User: The target is a phosphopantetheine-binding protein from Paenibacillus, and the site mixes exposed hydrophobic side chains with charged ones, many of them glutamates. How does a nanobody cover the greasy parts without leaving buried charges unpaired?

Target: MSETKQRLLNLLQENNLIKESDIPSIDEKGLTTLGINSLTFVKIIVLIEEEFNIVFEDMELNFELFSSLEEIVTMIERKL

Starting nanobody: QVQLQESGGGLVQAGGSLRLSCAASGNIDNIIYRGWYRQAPGKEREFVASIIRRDRTFYADSVKGRFTISRDNAKNTVYLQMNSLKPEDTAVYYCAVGVRRAGLPYRTEDYWGQGTQVTVSS

Predicted complex (target, then binder):
């Protein structure tokens, strides 16, 4: 597991956005199947930008982009 | 450690306007997001609007074009301008902030206000 992926999972878990019990299956489920909605989507964006000191562009901010954990990790790493 | 005080709610006719305010006090260093949420009777709390770093804003689809979030850093206050109000906007409106504390990796502390009632009559 990459350092970026581990940091992202820690971030989500410590903010009660995913359950510890979901971590083993999170690659298969993605974040959208774990209950991300408009309430939590903005919070997740903010948390990622703060943790990694990055800024998402407006075109990157769509709900479908966050359907895959690997896509989120790839996007984060591209901006580091 | 953070206290939030909402104001500006009330009774208004459909089509009218209200402006909500939320003043933050206490240990308010490092607020990383500010937002408005609402809860109608018998429904779950839902997102309305937020303002984050660099004054980027997000809105629920149901309020886009009618509501505007803004802030005044000198007063540590966030505002929600609500125009073209509909009976469906009737709810208790809550402000919330997320604070990042040094020494707590990853963790953000969320604080909520007590809520202010908005009632829109038809």
């Amino acid at each position: 597991m990459s350092e970026t992926k581990q940091r992202l999972l820690n971030l989500l878990q410590e903010n009660n956005l995913i359950k510890e019990s979901d971590i083993p299956s999170i690659d298969e489920k993605g974040l959208t199947t774990l209950g991300i909605n408009s309430l939590t989507f903005v919070k997740i964006i903010v948390l990622i930008e703060e943790e990694f000191n990055i800024v998402f562009e407006d075109m990157e901010l769509n709900f479908e982009l966050f359907s895959s954990l690997e896509e989120i990790v790839t996007m984060i790493e591209r901006k580091l | 450690q953070v206290q939030l005080q909402e104001s500006g709610g009330g009774l208004v006719q459909a089509g009218g306007s209200l402006r909500l305010s939320c003043a933050a006090s206490g240990n308010i260093d490092n607020i990383i997001y500010r937002g408005w949420y609402r809860q109608a009777p018998g429904k779950e709390r839902e997102f309305v609007a937020s303002i984050i770093r660099r004054d980027r804003t997000f809105y629920a689809d149901s309020v886009k074009g009618r509501f505007t979030i803004s802030r005044d850093n000198a007063k540590n206050t966030v505002y929600l301008q609500m125009n073209s109000l509909k009976p469906e906007d009737t709810a208790v409106y809550y402000c919330a902030v997320g604070v990042r504390r040094a020494g707590l990796p990853y963790r953000t502390e969320d604080y909520w206000g007590q809520g202010t009632q908005v009632t829109v009559s038809s």

Advisor: Each step probes that by making substitutions in the reference, the best design so far. The complexes are computer models, and every binding outcome is predicted from them rather than measured. Numbering is sequential along each chain and follows no antibody scheme. Substitutions are always in the binder.

User: In CDR3, Y106 lies against target R7, N10, L11, E14 and E51, and its backbone hydrogen-bonds to target N15. What does Y106R do?

Advisor: The ranking is about the same, so the starting design stays as the reference. The arginine only grazes target E14 and N15, while binder R53 gains a salt bridge to target E49. Gains elsewhere may offset the lost aromatic packing.

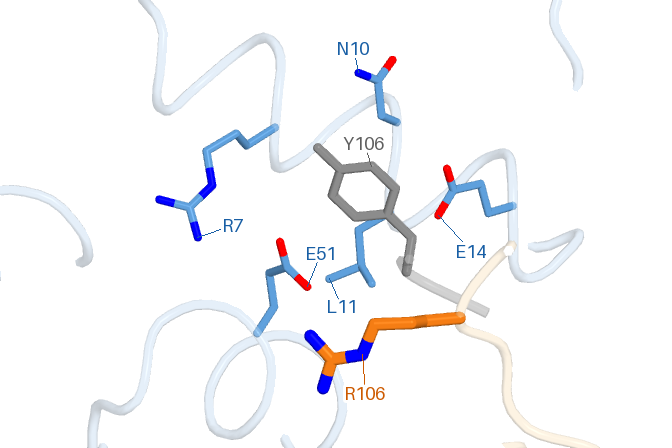
Y106R is shown with the old side chain in gray, the new one in orange, and target R7, N10, L11, E14 and E51 in blue. These views use one predicted model apiece and draw its polar contacts as dashes; a bond that most other predictions lack is treated as absent in the text.

User: T108, also in CDR3, touches target L47 and bonds through its backbone to target N15. How does T108E fare?

Advisor: Predicted affinity falls, and the model finds no reliable pose. An added negative charge may be unwelcome on this acidic face.

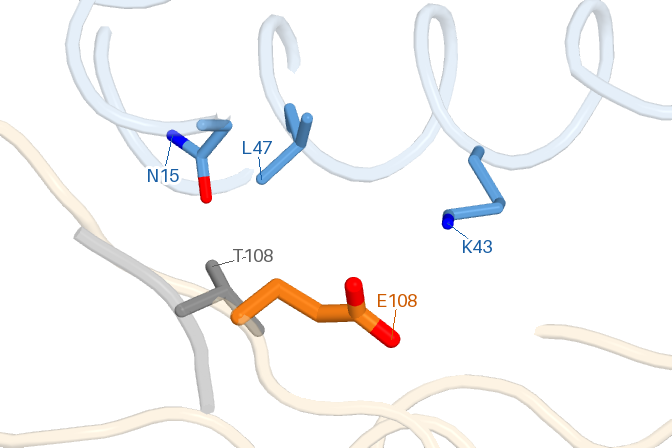
T108E is shown with target N15, K43 and L47.

User: What about R53N, R54I and P105R together? In CDR2, R53 forms a salt bridge with target E50 and R54 brushes target V55. In CDR3, P105 just reaches target E14.

Advisor: The variant ranks worse, and its placement is uncertain. Losing the salt bridge is a plausible cause, but the three effects cannot be separated.

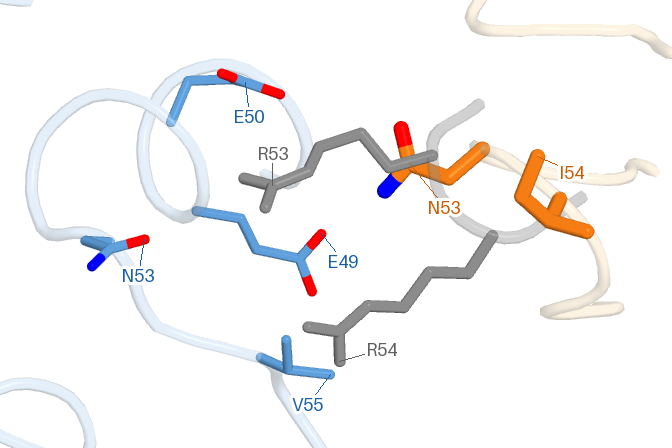
R53N and R54I appear beside target E49, E50, N53 and V55.

User: R107 in CDR3 makes only glancing contact with target E14 and N15. What happens with R107N?

Advisor: It lowers predicted affinity and leaves no dependable pose. Such light contacts hardly explain that, though the positive charge may attract the target at longer range.

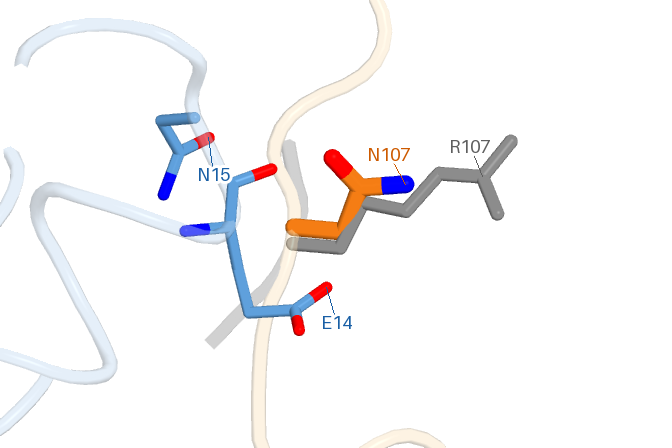
R107N is overlaid on the earlier pose, near target E14 and N15.

User: F58 in CDR2 rests on target V42 and L61. And F58S?

Advisor: Predicted affinity holds about level, and the reference stays. Serine hydrogen-bonds to the backbone of target L61, while binder Y33 and S50 pick up target V42. These contacts may compensate for the missing ring.

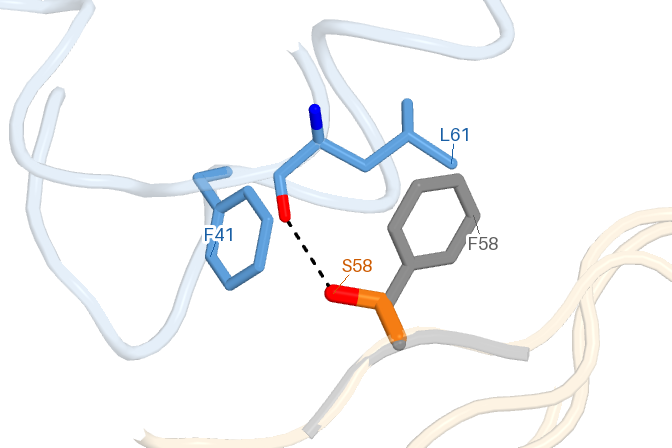
F58S is shown with target F41 and L61, with the old binder overlaid on the new pose.

User: R56 in CDR2 pairs with target E49. What follows from R56S?

Advisor: This step ranks worse, with no trustworthy pose. Serine is short and neutral, so the loss probably reflects the missing salt bridge.

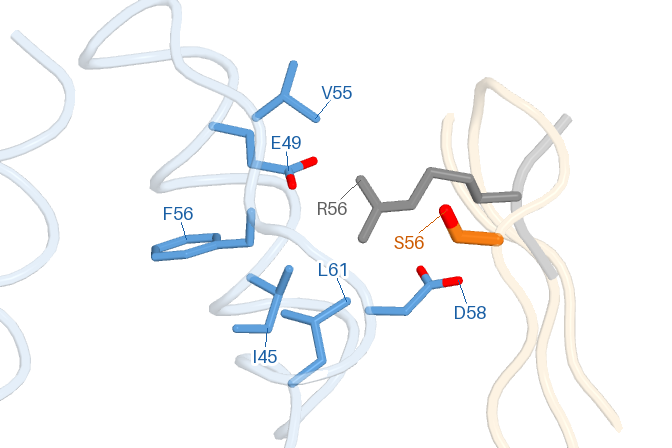
R56S appears with target I45, E49, V55, F56, D58 and L61.

User: D110 in CDR3 forms a salt bridge with target K43. How about D110P?

Advisor: Predicted affinity falls sharply, and the new contacts are unresolved. Proline removes the charge and restricts the backbone, and either could be responsible.

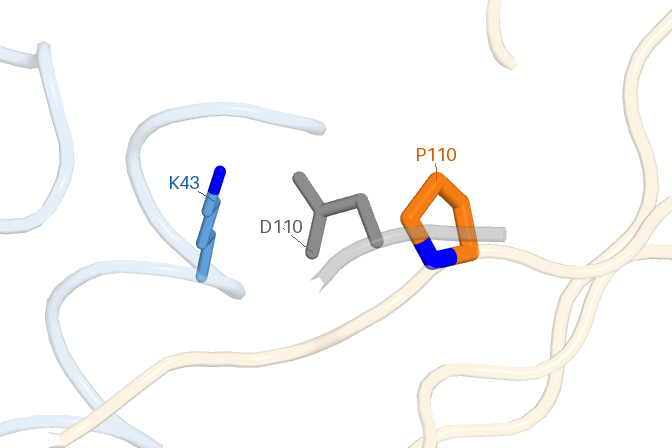
D110P is shown beside target K43.

User: Suppose Y33F, S50G and Y106D are combined. Y33 in CDR1 sits against target K43 and V46, S50 in CDR2 skims target V42, and Y106 covers the patch around target E14 and E51.

Advisor: The combination ranks far worse and cannot be placed with confidence. Aspartate near two glutamates suggests repulsion, although the other substitutions may contribute.

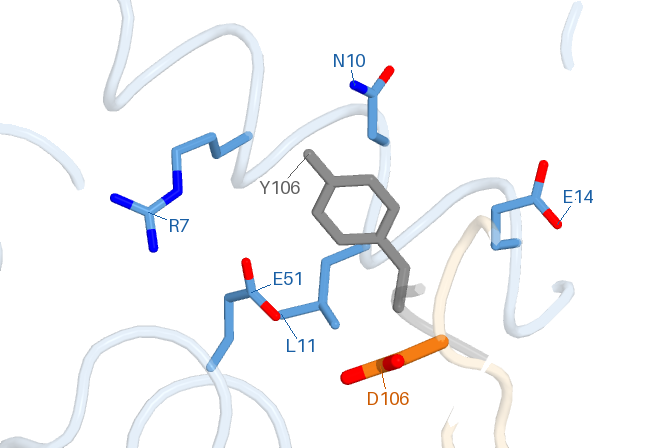
Y106D is overlaid on the earlier pose, with target R7, N10, L11, E14 and E51.

User: Back at T108, with its backbone bond to target N15 and its contact with target L47, what does T108P do?

Advisor: It brings a large fall in predicted affinity, and no clear pose emerges. Proline has no amide hydrogen and little freedom, so it may disrupt the loop shape supporting that bond.

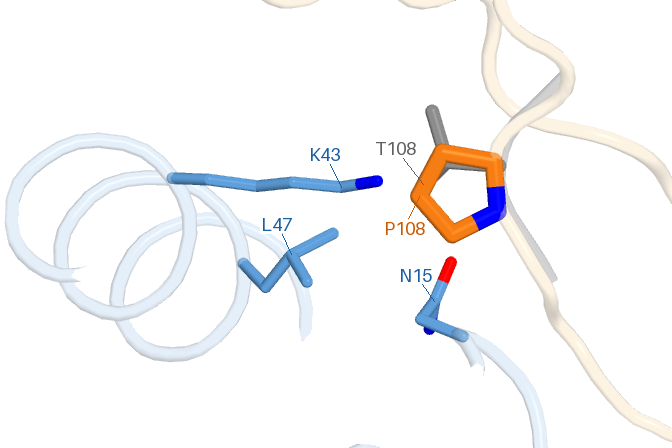
T108P is overlaid on the earlier pose, with target N15, K43 and L47.

User: And Y33F, R53G and T108V? Y33 touches target K43 and V46, R53 pairs with target E50, and T108 meets target N15 and L47.

Advisor: Together they rank worse, leaving the geometry uncertain. Removing the arginine's charge may matter, but this step gives no separate verdict on any of the three.

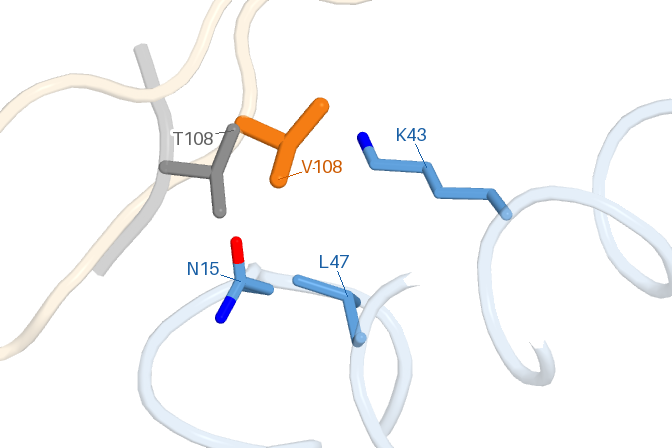
T108V appears with target N15, K43 and L47.

User: What does T108Q alone do at that position beside target N15 and L47?

Advisor: The ranking hardly moves, so the reference is still the starting design. Glutamine keeps the backbone bond and leans on target K43. Since the similarly sized glutamate ranks worse, charge looks like a greater problem here than size.

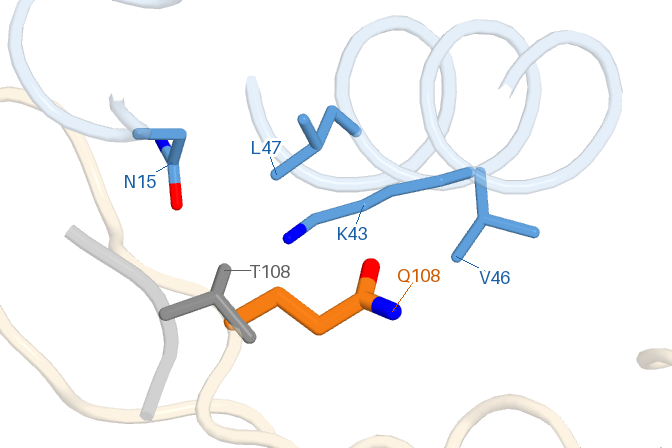
T108Q is shown with target N15, K43, V46 and L47.

User: I32 in CDR1 lies against target V46 and E50. What comes of I32R?

Advisor: Predicted affinity rises greatly, and this becomes the reference. The arginine itself only brushes target V46, while binder S50 settles against target V42 and binder P105 against target L11 and E14. Some other CDR3 contacts disappear, so the contacts do not readily explain so large a gain. Attraction to the acidic surface is one possibility, though no R32 salt bridge appears in this model.

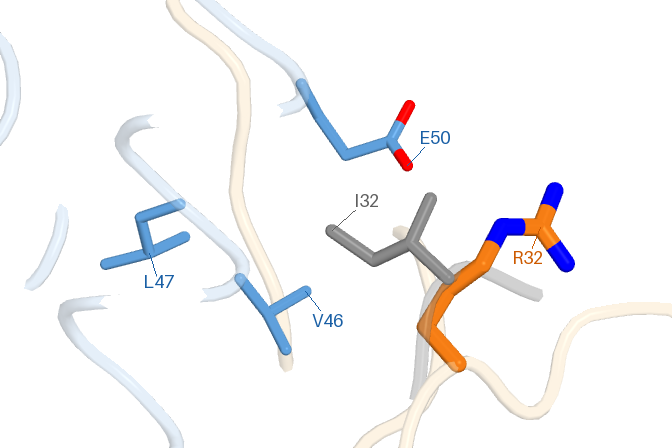
I32R appears beside target V46, L47 and E50.

User: Now R53 pairs with target E50, R56 bonds to target E49 and the backbone of target F56, and P105 touches target N10, L11 and E14. What about R53Q, R56G and P105L?

Advisor: That variant ranks far worse, without a reliable pose. Losing two salt bridges is a likely reason, consistent with R56S alone, while the leucine's effect is unknown.

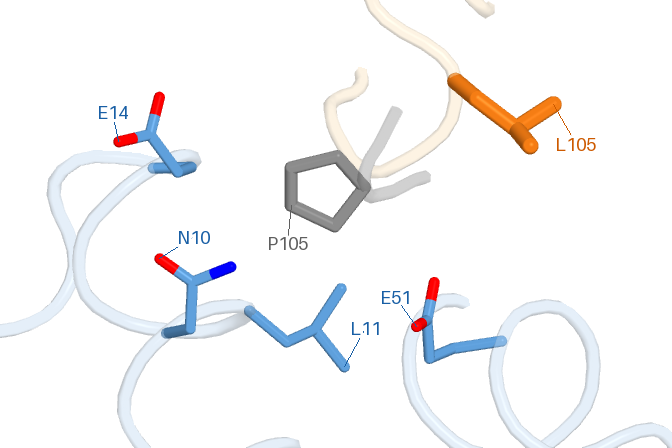
P105L is overlaid on the earlier pose, with target N10, L11, E14 and E51.

User: How do R32L, R56S and D110Y fare? R32 grazes target V46, R56 holds target E49 and F56, and D110 pairs with target K43.

Advisor: Predicted affinity falls steeply, and the complex is poorly defined. Single substitutions at binder positions 56 and 110 already rank worse, so the lost charge pairs probably contribute.

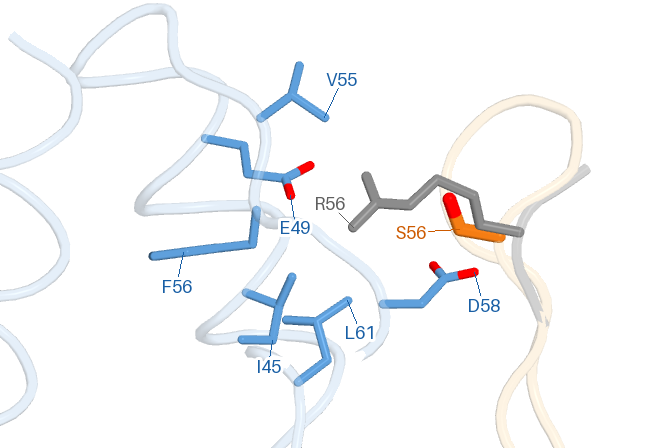
R56S is overlaid on the earlier pose, with target I45, E49, V55, F56, D58 and L61.

User: Consider S50W, R54Y and T108Q. S50 contacts target V42, R54 skims target V55, and T108 has its backbone bond to target N15.

Advisor: This set ranks far worse. All three contacts persist and new salt bridges form to target E50, so the contacts offer no clear explanation. T108Q alone is about neutral in the starting design, which casts suspicion on the tryptophan's bulk or the lost arginine charge.

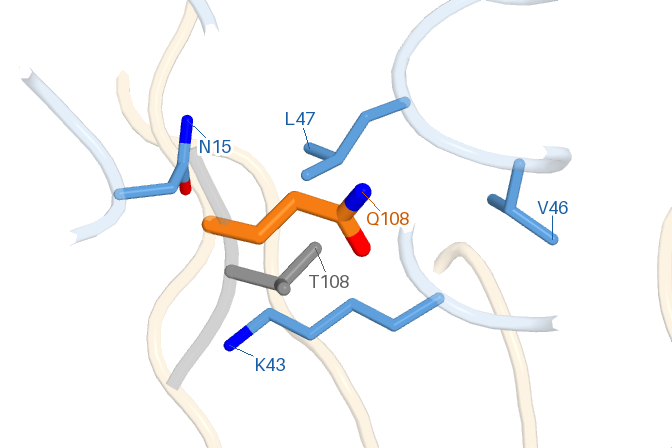
T108Q appears with target N15, K43, V46 and L47.

User: I52 in CDR2 sits on target V46. What does I52T change?

Advisor: Predicted affinity falls a long way. Threonine scarcely reaches target V46 and E50, and binder Y33 and S50 lose their packing against target K43 and V42, respectively. The larger, nonpolar isoleucine probably helps seat this part of the binder on the helix.

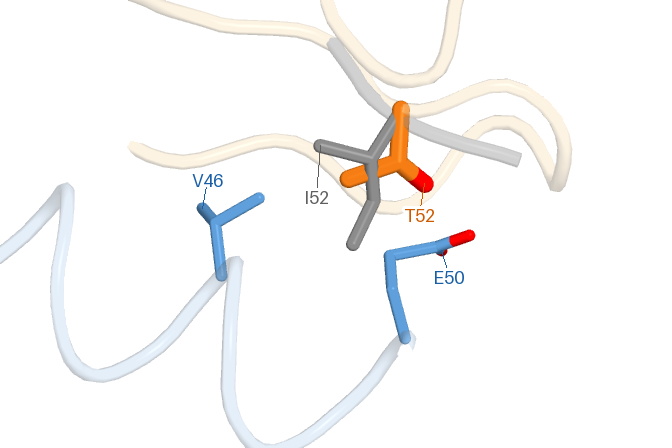
I52T is shown with target V46 and E50, with the old binder overlaid on the new pose.

User: F58 still rests on target V42 and L61. What about F58M?

Advisor: It ranks better and is carried forward with I32R as the new reference. Methionine keeps both contacts and adds target F41, perhaps because a flexible chain follows this hydrophobic patch more closely than a rigid ring.

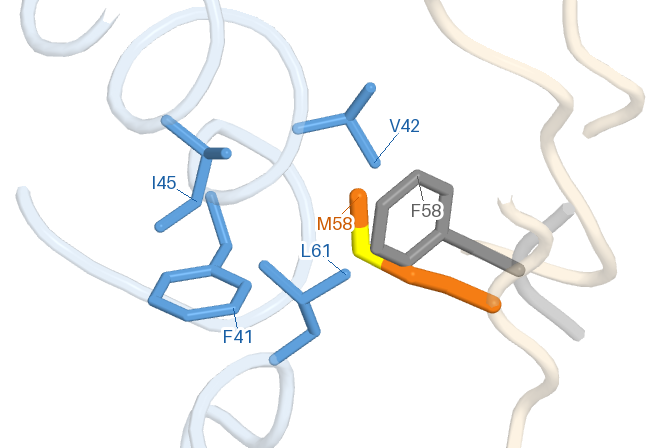
F58M appears with target F41, V42, I45 and L61.

User: And I52K, replacing the isoleucine on target V46?

Advisor: The design ranks far worse. Lysine forms a salt bridge with target E49, but binder R56 loses its own bridge there, and position 52 no longer packs against target V46. As with threonine, the likely cost is lost hydrophobic contact, which trading one charge pair for another does not repay.

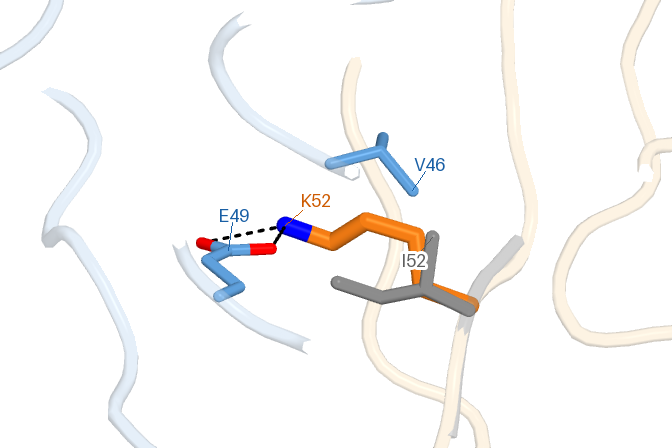
I52K is shown with target V46 and E49, with the old binder overlaid on the new pose.

User: What happens with M58I, Y106R and T108I? M58 touches target F41, V42 and L61. Y106 now lies against target L47, E50 and E51, with backbone bonds to target N15 and E51, and T108 bonds to target N15.

Advisor: Predicted affinity rises, and all three enter the reference. Binder I58 retains only target L61, while binder R106 forms salt bridges with target E14 and E51. Binder I108 covers target V46 and L47 and makes backbone bonds to target N15 and K43. Elsewhere, binder R32 and R100 take over target E50 from binder R53.

Better charge pairing and added hydrophobic cover may work together. No single substitution can take the credit, and Y106R alone is about neutral in the starting design.

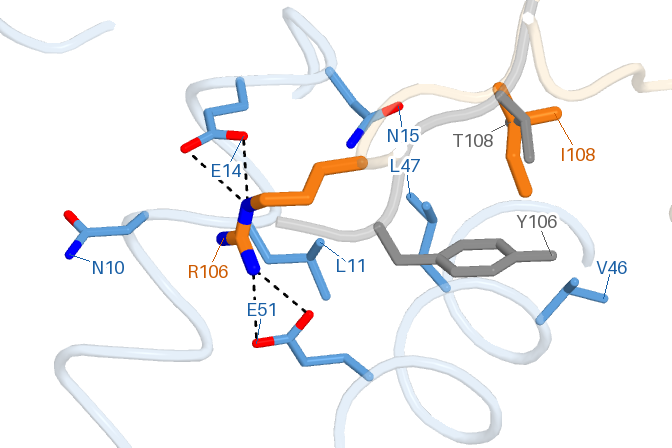
Y106R and T108I appear with target N10, L11, E14, N15, V46, L47 and E51.

User: Which design ranks best overall?

Advisor: This latest reference, which differs from the start by I32R, F58I, Y106R and T108I. It ranks far better than the starting design, and its interface is predicted with confidence.

Final nanobody: QVQLQESGGGLVQAGGSLRLSCAASGNIDNIRYRGWYRQAPGKEREFVASIIRRDRTIYADSVKGRFTISRDNAKNTVYLQMNSLKPEDTAVYYCAVGVRRAGLPRRIEDYWGQGTQVTVSS

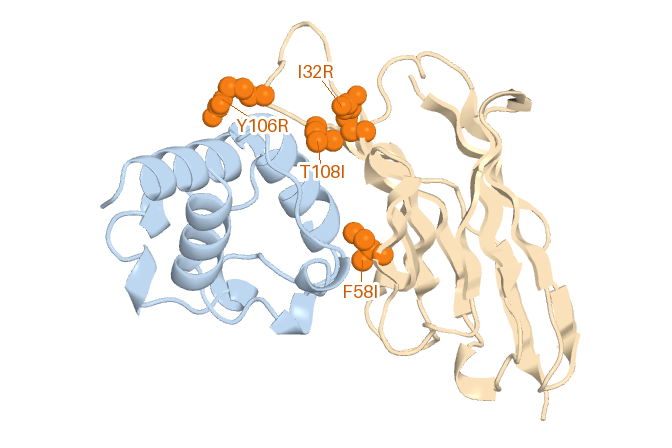
The whole final complex shows the target in pale blue and the binder in pale orange, with side chains that differ from the start as orange spheres.

User: So what does this target want from a binder?

Advisor: The predictions favor a hydrophobic center bordered by positive charge. Binder Y33, I52 and I108 cover the target helix around V42, V46 and L47, while framework Y37, R45 and F47 cover target S38, L39 and V42. Isoleucine at binder position 52 ranks far above threonine or lysine. Position 58 is more tolerant: methionine improves on phenylalanine, serine roughly matches it, and isoleucine appears in the best design.

Around that center, arginines meet the glutamates. Binder R32 and R100 pair with target E50, binder R53 and R56 with target E49, and binder R106 with target E14 and E51. Binder D110 supplies the opposite charge for target K43, and the CDR3 backbone bonds to target N15.

The predictions argue against removing the charge at binder positions 56 or 107, adding an acid at 108, or putting proline at 108 or 110. An acid at 106, a bulky residue at 50 and the loss of R53 also look unfavorable, though that evidence comes only from combined substitutions.